Mutations in a minibinder against a putative Bacteroidota endonuclease

The target is a putative endonuclease from Bacteroidota: MDLVYILHSATLNRFYIGYTSDLDLRLEFHLNSNETRKFTSKAKDWEIYFKIECDTKTQALAIEKHIKEMKSKIYIENLIRYPEISIKLIEKYKDC

The starting binder has 86 residues: GKEELKKALESNPKELRKALEEMLKENGDEDLVNDPDDKSSFLVMYMMLYDELEKEAKKFLERHGISSEGLSSVEIAREIVKIVMQ

Computed backbone of the complex, before any changes:
């Protein structure tokens, strides 16, 4: 399953956006790694905030890039408020 | 919402800035009304939800001497916000 995932740290009040094909394995890596992950190593309370199930890796990477480019907590919070956003993202990038 | 933003895109930068700031306040965080990235993201959200608004945003840029050709929605929104923040 190609996923765009978003983590939130209440301690930092920050979001992290990533891509994975195995969320459980990827989350374990973020929480248990002592090394070099510049954003996720800054806290130990990262939790899954949102995820978008994509049909292809290319689609997921395009959506991940889009969300990262926004540089806005409001946009990320609105992914929950307005489910239509993720639906539109999936449609927009379905032929990547 | 949509109609308010459409009218503002058809008007002038002062009205567009006011509309964006009012919409951001309605999301419950007045501290974010001054952040250019939050204005850009709100505009991108509406452009993505409504094709009509993306067309109006492109027209806004063209009226202000900036070609929208080759620009992503994020880049279009950022250019618009630069204009309204002047």
């Amino acid at each position: 399953m190609d996923l765009v995932y978003i983590l939130h740290s209440a301690t930092l009040n920050r979001f992290y956006i990533g891509y994975t094909s195995d969320l459980d394995l990827r989350l374990e890596f973020h929480l248990n790694s002592n090394e070099t992950r510049k954003f996720t190593s800054k806290a130990k309370d990262w939790e899954i905030y949102f995820k978008i199930e994509c049909d292809t890796k290319t689609q997921a990477l395009a959506i991940e890039k889009h969300i990262k480019e926004m540089k806005s907590k409001i946009y990320i919070e609105n992914l929950i408020r307005y489910p239509e956003i993720s639906i539109k993202l999936i449609e927009k990038y379905k032929d990547c | 919402g949509k109609e308010e933003l459409k009218k503002a895109l058809e008007s002038n930068p002062k009205e567009l800035r006011k509309a964006l700031e009012e919409m951001l306040k309605e999301n419950g965080d007045e501290d974010l009304v001054n952040d250019p990235d939050d204005k850009s993201s709100f505009l991108v959200m509406y452009m993505m939800l409504y094709d009509e608004l993306e067309k109006e945003a492109k027209k806004f840029l063209e009226r202000h001497g900036i070609s929208s050709e080759g620009l992503s929605s994020v880049e279009i929104a950022r250019e618009i916000v630069k204009i309204v923040m002047q």

Every structure here is computed, and every effect on binding is read from the score of a modelled interface rather than measured.

What happens when binder M45, in helix 3, becomes leucine?

Prediction: M45L is a poorer predicted binder. The methionine lies against target N78, Y82 and I85, and with leucine the model cannot place the binder reliably. A shorter, branched side chain may fit this surface less well than flexible methionine. M45 stays.

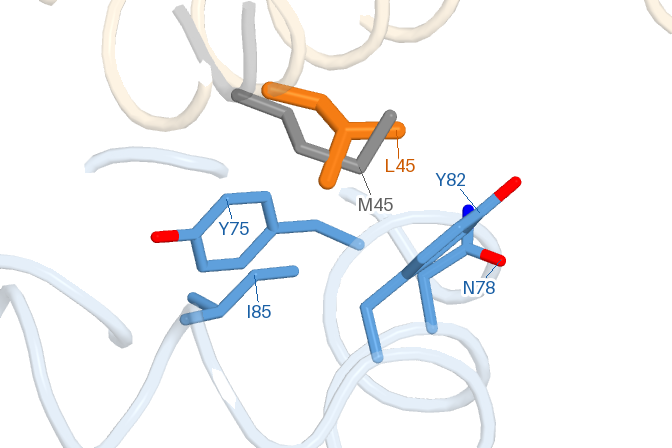
M45L, with the old side chain in gray, the new one in orange, and target Y75, N78, Y82 and I85 in blue. The close-ups each come from a single predicted structure, whose polar contacts are dashed; the text goes by what most predictions agree on, which may be fewer bonds.

Binder D38 is also in helix 3. What does D38A do?

Prediction: The mutant is expected to bind more tightly and becomes the best design so far. Aspartate hydrogen-bonds to target S72 and rests against I74, whereas alanine only grazes I74. Elsewhere, binder N27 shifts its hydrogen bond from target R81 to Y82, binder D29 gains a salt bridge with target R81, and binder S41 meets target I74. Removing a charge beside a hydrophobic residue may be worth more than the lost bond.

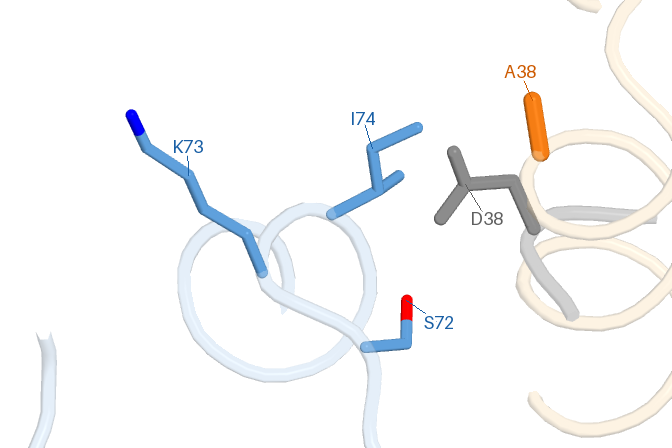
D38A, shown with target S72, K73 and I74.

With A38 in place, what comes of adding a hydroxyl to a helix 3 ring through F42Y?

Prediction: This design is far superior by the score, and Y42 is carried forward. Phenylalanine contacts target I74. Tyrosine keeps that contact, adds one with target N78 and hydrogen-bonds to target R81. A ring with a polar tip seems to suit a spot where hydrophobic and polar surface meet.

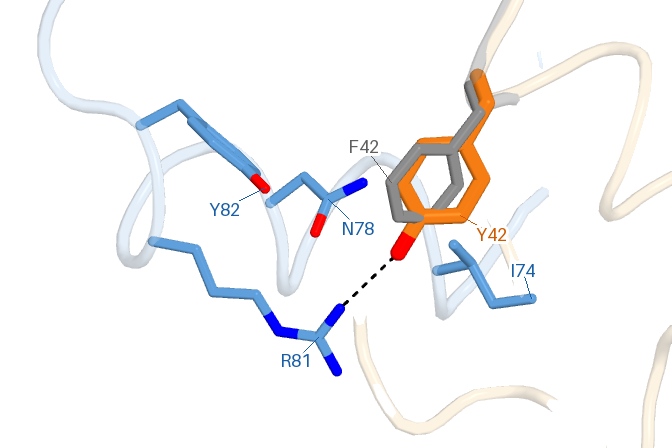
F42Y beside target I74, N78, R81 and Y82.

How does the binder respond to L49E, further along helix 3?

Prediction: It is much less likely to bind, by the model, so L49 remains. Leucine sits against target E84 and I85, and the mutant has no dependable placement. A carboxylate here would probably be repelled by the first and poorly matched to the hydrophobic second.

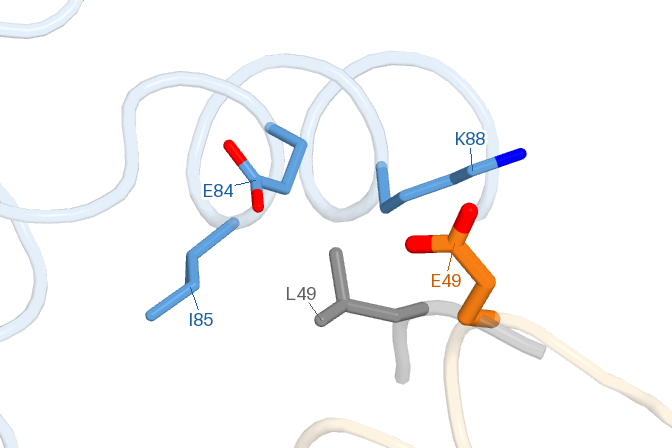
L49E with target E84, I85 and K88.

What difference does one more carbon make in helix 3, as in V44I?

Prediction: The mutant is predicted to bind far more weakly than the best design so far, and V44 is kept. Valine nestles against target M70 and Y75, while isoleucine yields no convincing complex. Both are hydrophobic, so limited room is the likely cause.

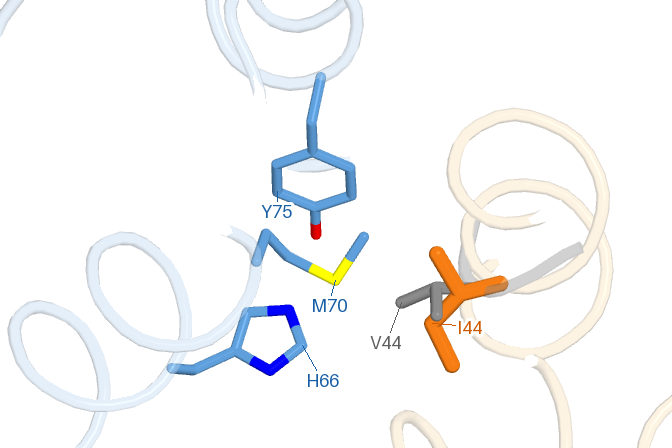
V44I next to target H66, M70 and Y75.

Moving to the binder's helix 5, what should we expect of V74K?

Prediction: A much weaker binder is expected, and the mutation is dropped. Valine touches target E69 and M70. Lysine could in principle pair with that glutamate, yet the model finds no settled binding arrangement. A compact nonpolar contact may matter more here than a complementary charge.

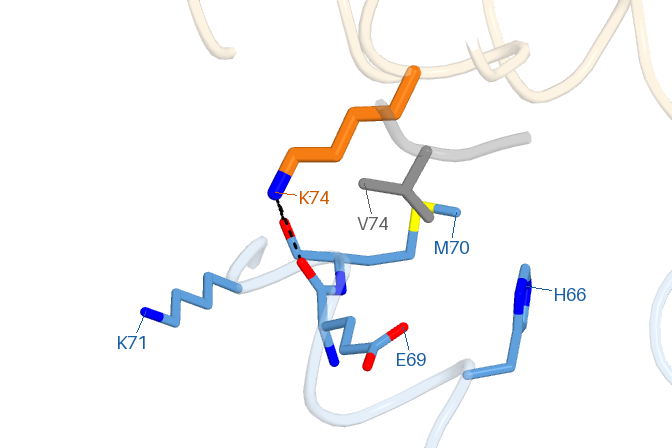
V74K among target H66, E69, M70 and K71.

And if L32D puts an acid in a binder loop?

Prediction: The result is inferior by the score, so leucine stays. Either side chain contacts target I74, but aspartate is presumably a poorer partner for it. Binder D51 also loses a salt bridge with target K92, and binder D29 comes near the like charge of target E77. New contacts, including a hydrogen bond from binder S73 to target K92, apparently do not compensate.

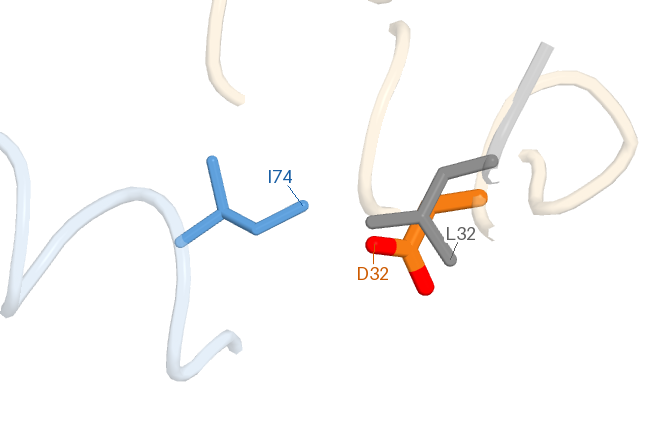
L32D alongside target I74.

Back in helix 3, what follows when S41Q lengthens a polar side chain?

Prediction: Modelled binding is much weaker, and serine is retained. It hydrogen-bonds to target S72 while tucked against I74 and Y75. Glutamine can also form hydrogen bonds, but it may be too long for this space, and the binder's position becomes uncertain.

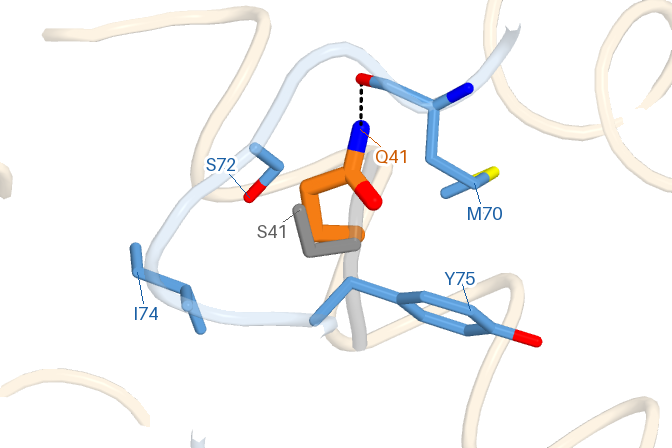
S41Q with target M70, S72, I74 and Y75.

How does a ring fare at the same position, in S41H?

Prediction: This is a far poorer predicted binder than the best design so far, which keeps S41. No trustworthy complex emerges to show what replaces serine's contacts with target S72, I74 and Y75. Glutamine and histidine differ in shape but are both larger than serine, which suggests a size limit.

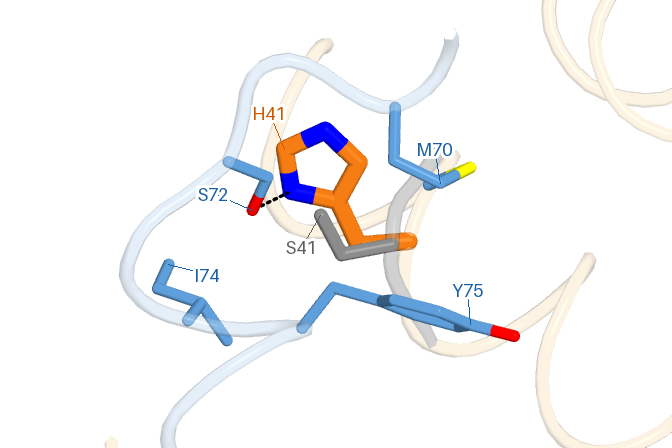
S41H with target M70, S72, I74 and Y75.

What about arginine in helix 5, through V74R?

Prediction: By the model, binding is far less likely, and V74 stays. Valine's fit against target E69 and M70 gives way to a complex the model cannot resolve. As with lysine, the side chain is long and positive, so these rounds cannot separate the effect of size from that of charge.

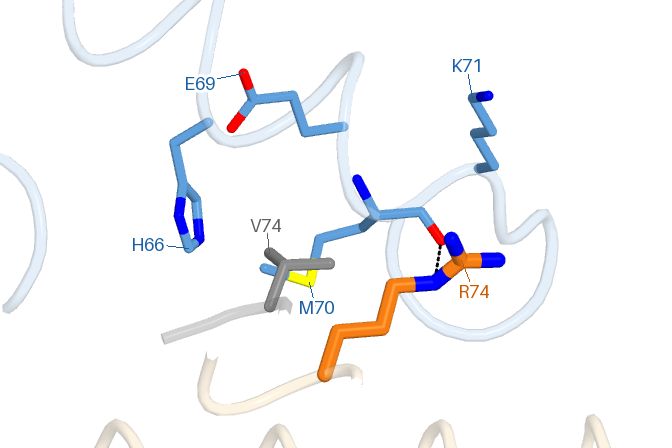
V74R near target H66, E69, M70 and K71.

Suppose D29R reverses a charge in a binder loop. What then?

Prediction: The mutant is predicted to bind more tightly and is now the best design so far. The residue's own contacts do not explain this, since a salt bridge with target R81 is replaced by neighbouring positive charges. The benefit may be indirect: binder N27 gains a backbone hydrogen bond with target R81, binder D37 bonds to target S72, and binder Y42 moves its hydrogen bond from target R81 to N78. Meanwhile, binder M45 and L49 lose touch with target N78 and I85, respectively.

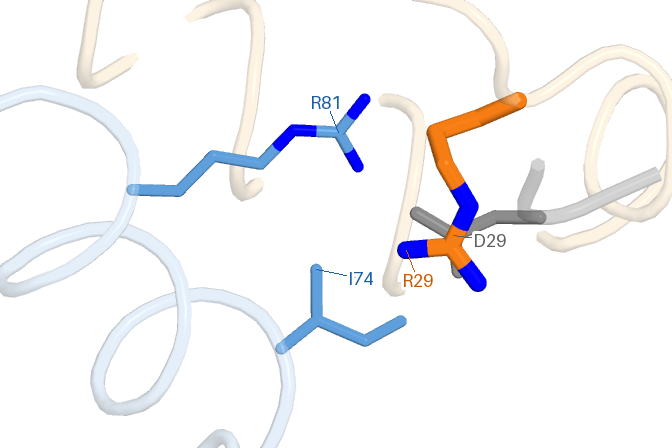
D29R, shown with target I74 and R81.

With R29 carried forward, what is the effect of neutralizing a helix 5 acid by E75Q?

Prediction: Expected binding is about the same, and E75 is left in place. The glutamate lies near the like charge of target E69, which glutamine merely brushes. Any repulsion between the acids seems to cost little.

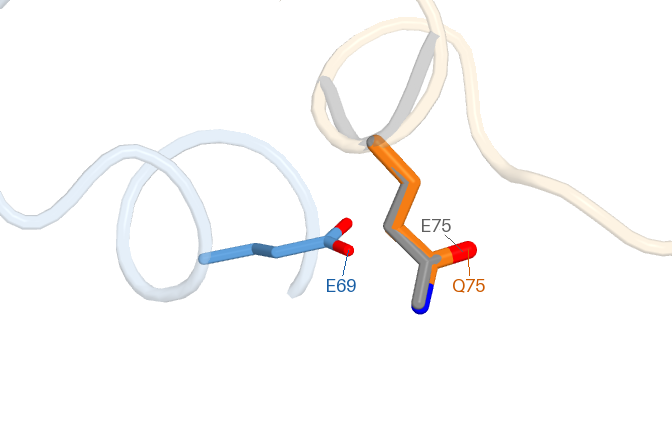
E75Q beside target E69.

What does a lysine bring to helix 3 in S40K?

Prediction: The score is essentially unchanged, so S40 remains. Serine hardly reaches target M70, whereas lysine lies along it and hydrogen-bonds to its backbone. However, among other shifts, binder M48 loses contact with target H66 and K92, and binder R78 loses its bond to the backbone of target E69. Gains and losses may cancel.

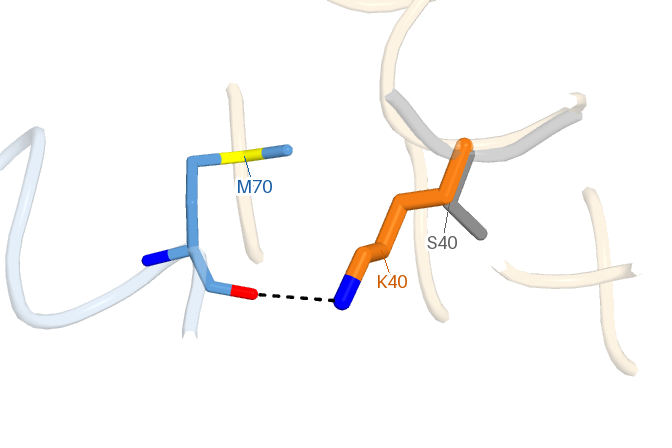
S40K next to target M70.

In the binder's helix 2, how does N27V turn out?

Prediction: It is expected to be a much weaker binder and is set aside. Asparagine hydrogen-bonds to target Y82 and has a backbone hydrogen bond with target R81, while valine just leans on R81. Binder D37 also loses its bond to target S72, and binder S41 its contact with target I74. These losses probably outweigh a new salt bridge between binder R29 and target E77.

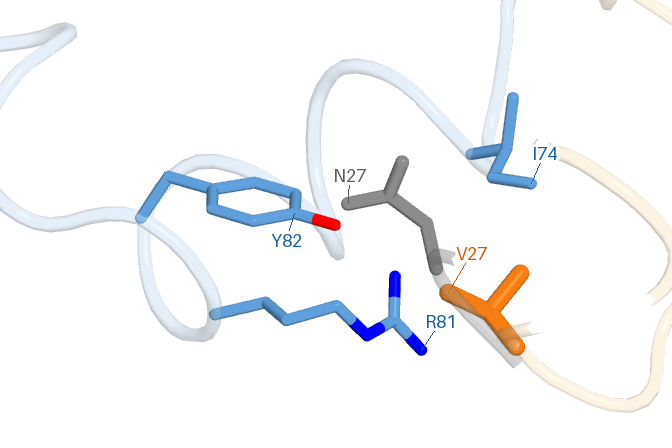
N27V, with the old binder laid onto the new pose, near target I74, R81 and Y82.

What if E75D shortens the helix 5 acid while keeping its charge?

Prediction: The design is about as likely to bind as before, by the model, and E75 stays. Aspartate, like glutamate, sits close to target E69. Taken with the glutamine round, this suggests a tolerant position.

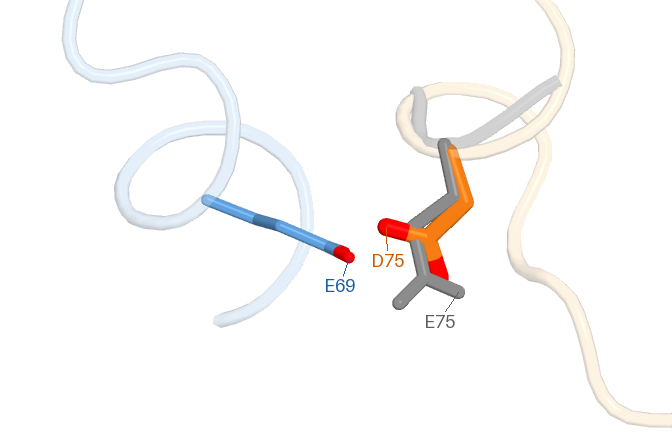
E75D alongside target E69.

Where does a charge reversal in helix 5, R78E, lead?

Prediction: It gives a poorer predicted binder, so R78 is kept. Arginine hydrogen-bonds to the backbone of target E69 and M70 and rests on M70, while glutamate makes no lasting contact. A likely reason is that glutamate is shorter and cannot donate hydrogen bonds to backbone carbonyls.

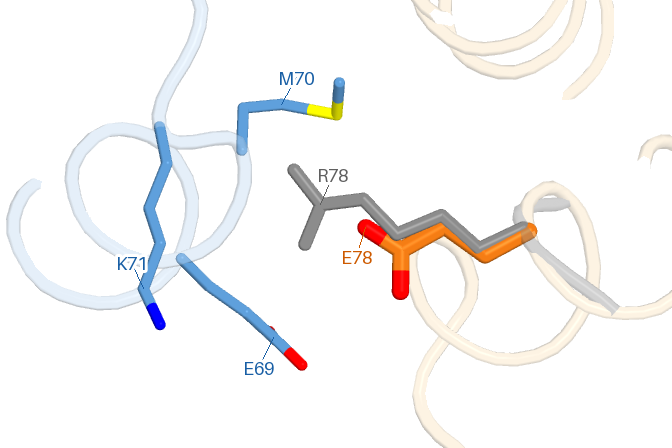
R78E with target E69, M70 and K71.

How does M48Q, a polar replacement of similar length in helix 3, compare?

Prediction: It is far inferior by the score, and M48 stays. Methionine contacts target H66, L89 and K92. Glutamine instead hydrogen-bonds to target H66 and Y75, and binder V44 loses its contact with Y75. The new bonds seem a poor trade for the nonpolar packing.

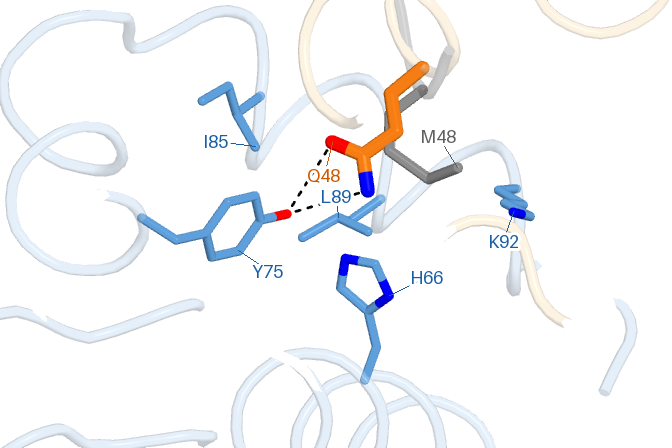
M48Q among target H66, Y75, I85, L89 and K92.

The best design overall carries D29R, D38A and F42Y, and is predicted to bind far more tightly than the start, with a confidently modelled interface: GKEELKKALESNPKELRKALEEMLKENGREDLVNDPDAKSSYLVMYMMLYDELEKEAKKFLERHGISSEGLSSVEIAREIVKIVMQ

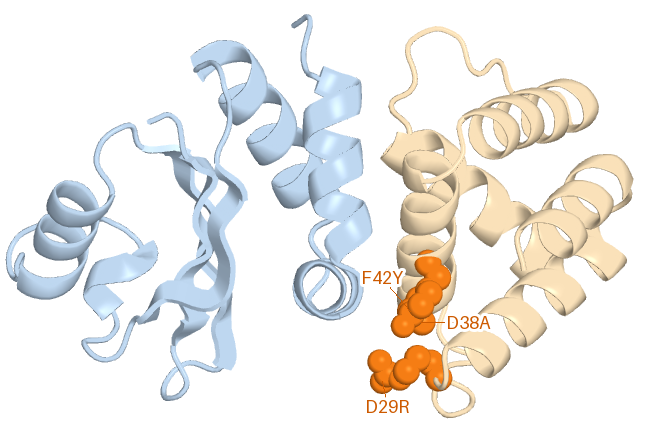
The whole final complex, with the target in pale blue, the binder in pale orange and the side chains that differ from the start as orange spheres.

So what does this target want from a binder? The predictions favor a closely fitted, largely nonpolar face on helix 3: binder V44 against target M70 and Y75, binder M45 against target Y82 and I85, binder M48 against target H66, L89 and K92, and binder L49 against target E84. Around target I74, they favor a binder with leucine at 32, alanine rather than aspartate at 38, a small serine at 41, and a tyrosine at 42 that both packs and hydrogen-bonds.

On either side of that helix, they favor binder N27 bonding to target R81 and Y82, and a compact V74 and hydrogen-bond-donating R78 facing target E69 and M70. Arginine is preferred to aspartate at binder position 29, for unclear reasons, while positions 40 and 75 tolerate the mutations tried.

The predictions argue against larger side chains at binder positions 41 and 44, long positive ones at 74, acids at 32, 38, 49 and 78, valine at 27, leucine at 45 and glutamine at 48.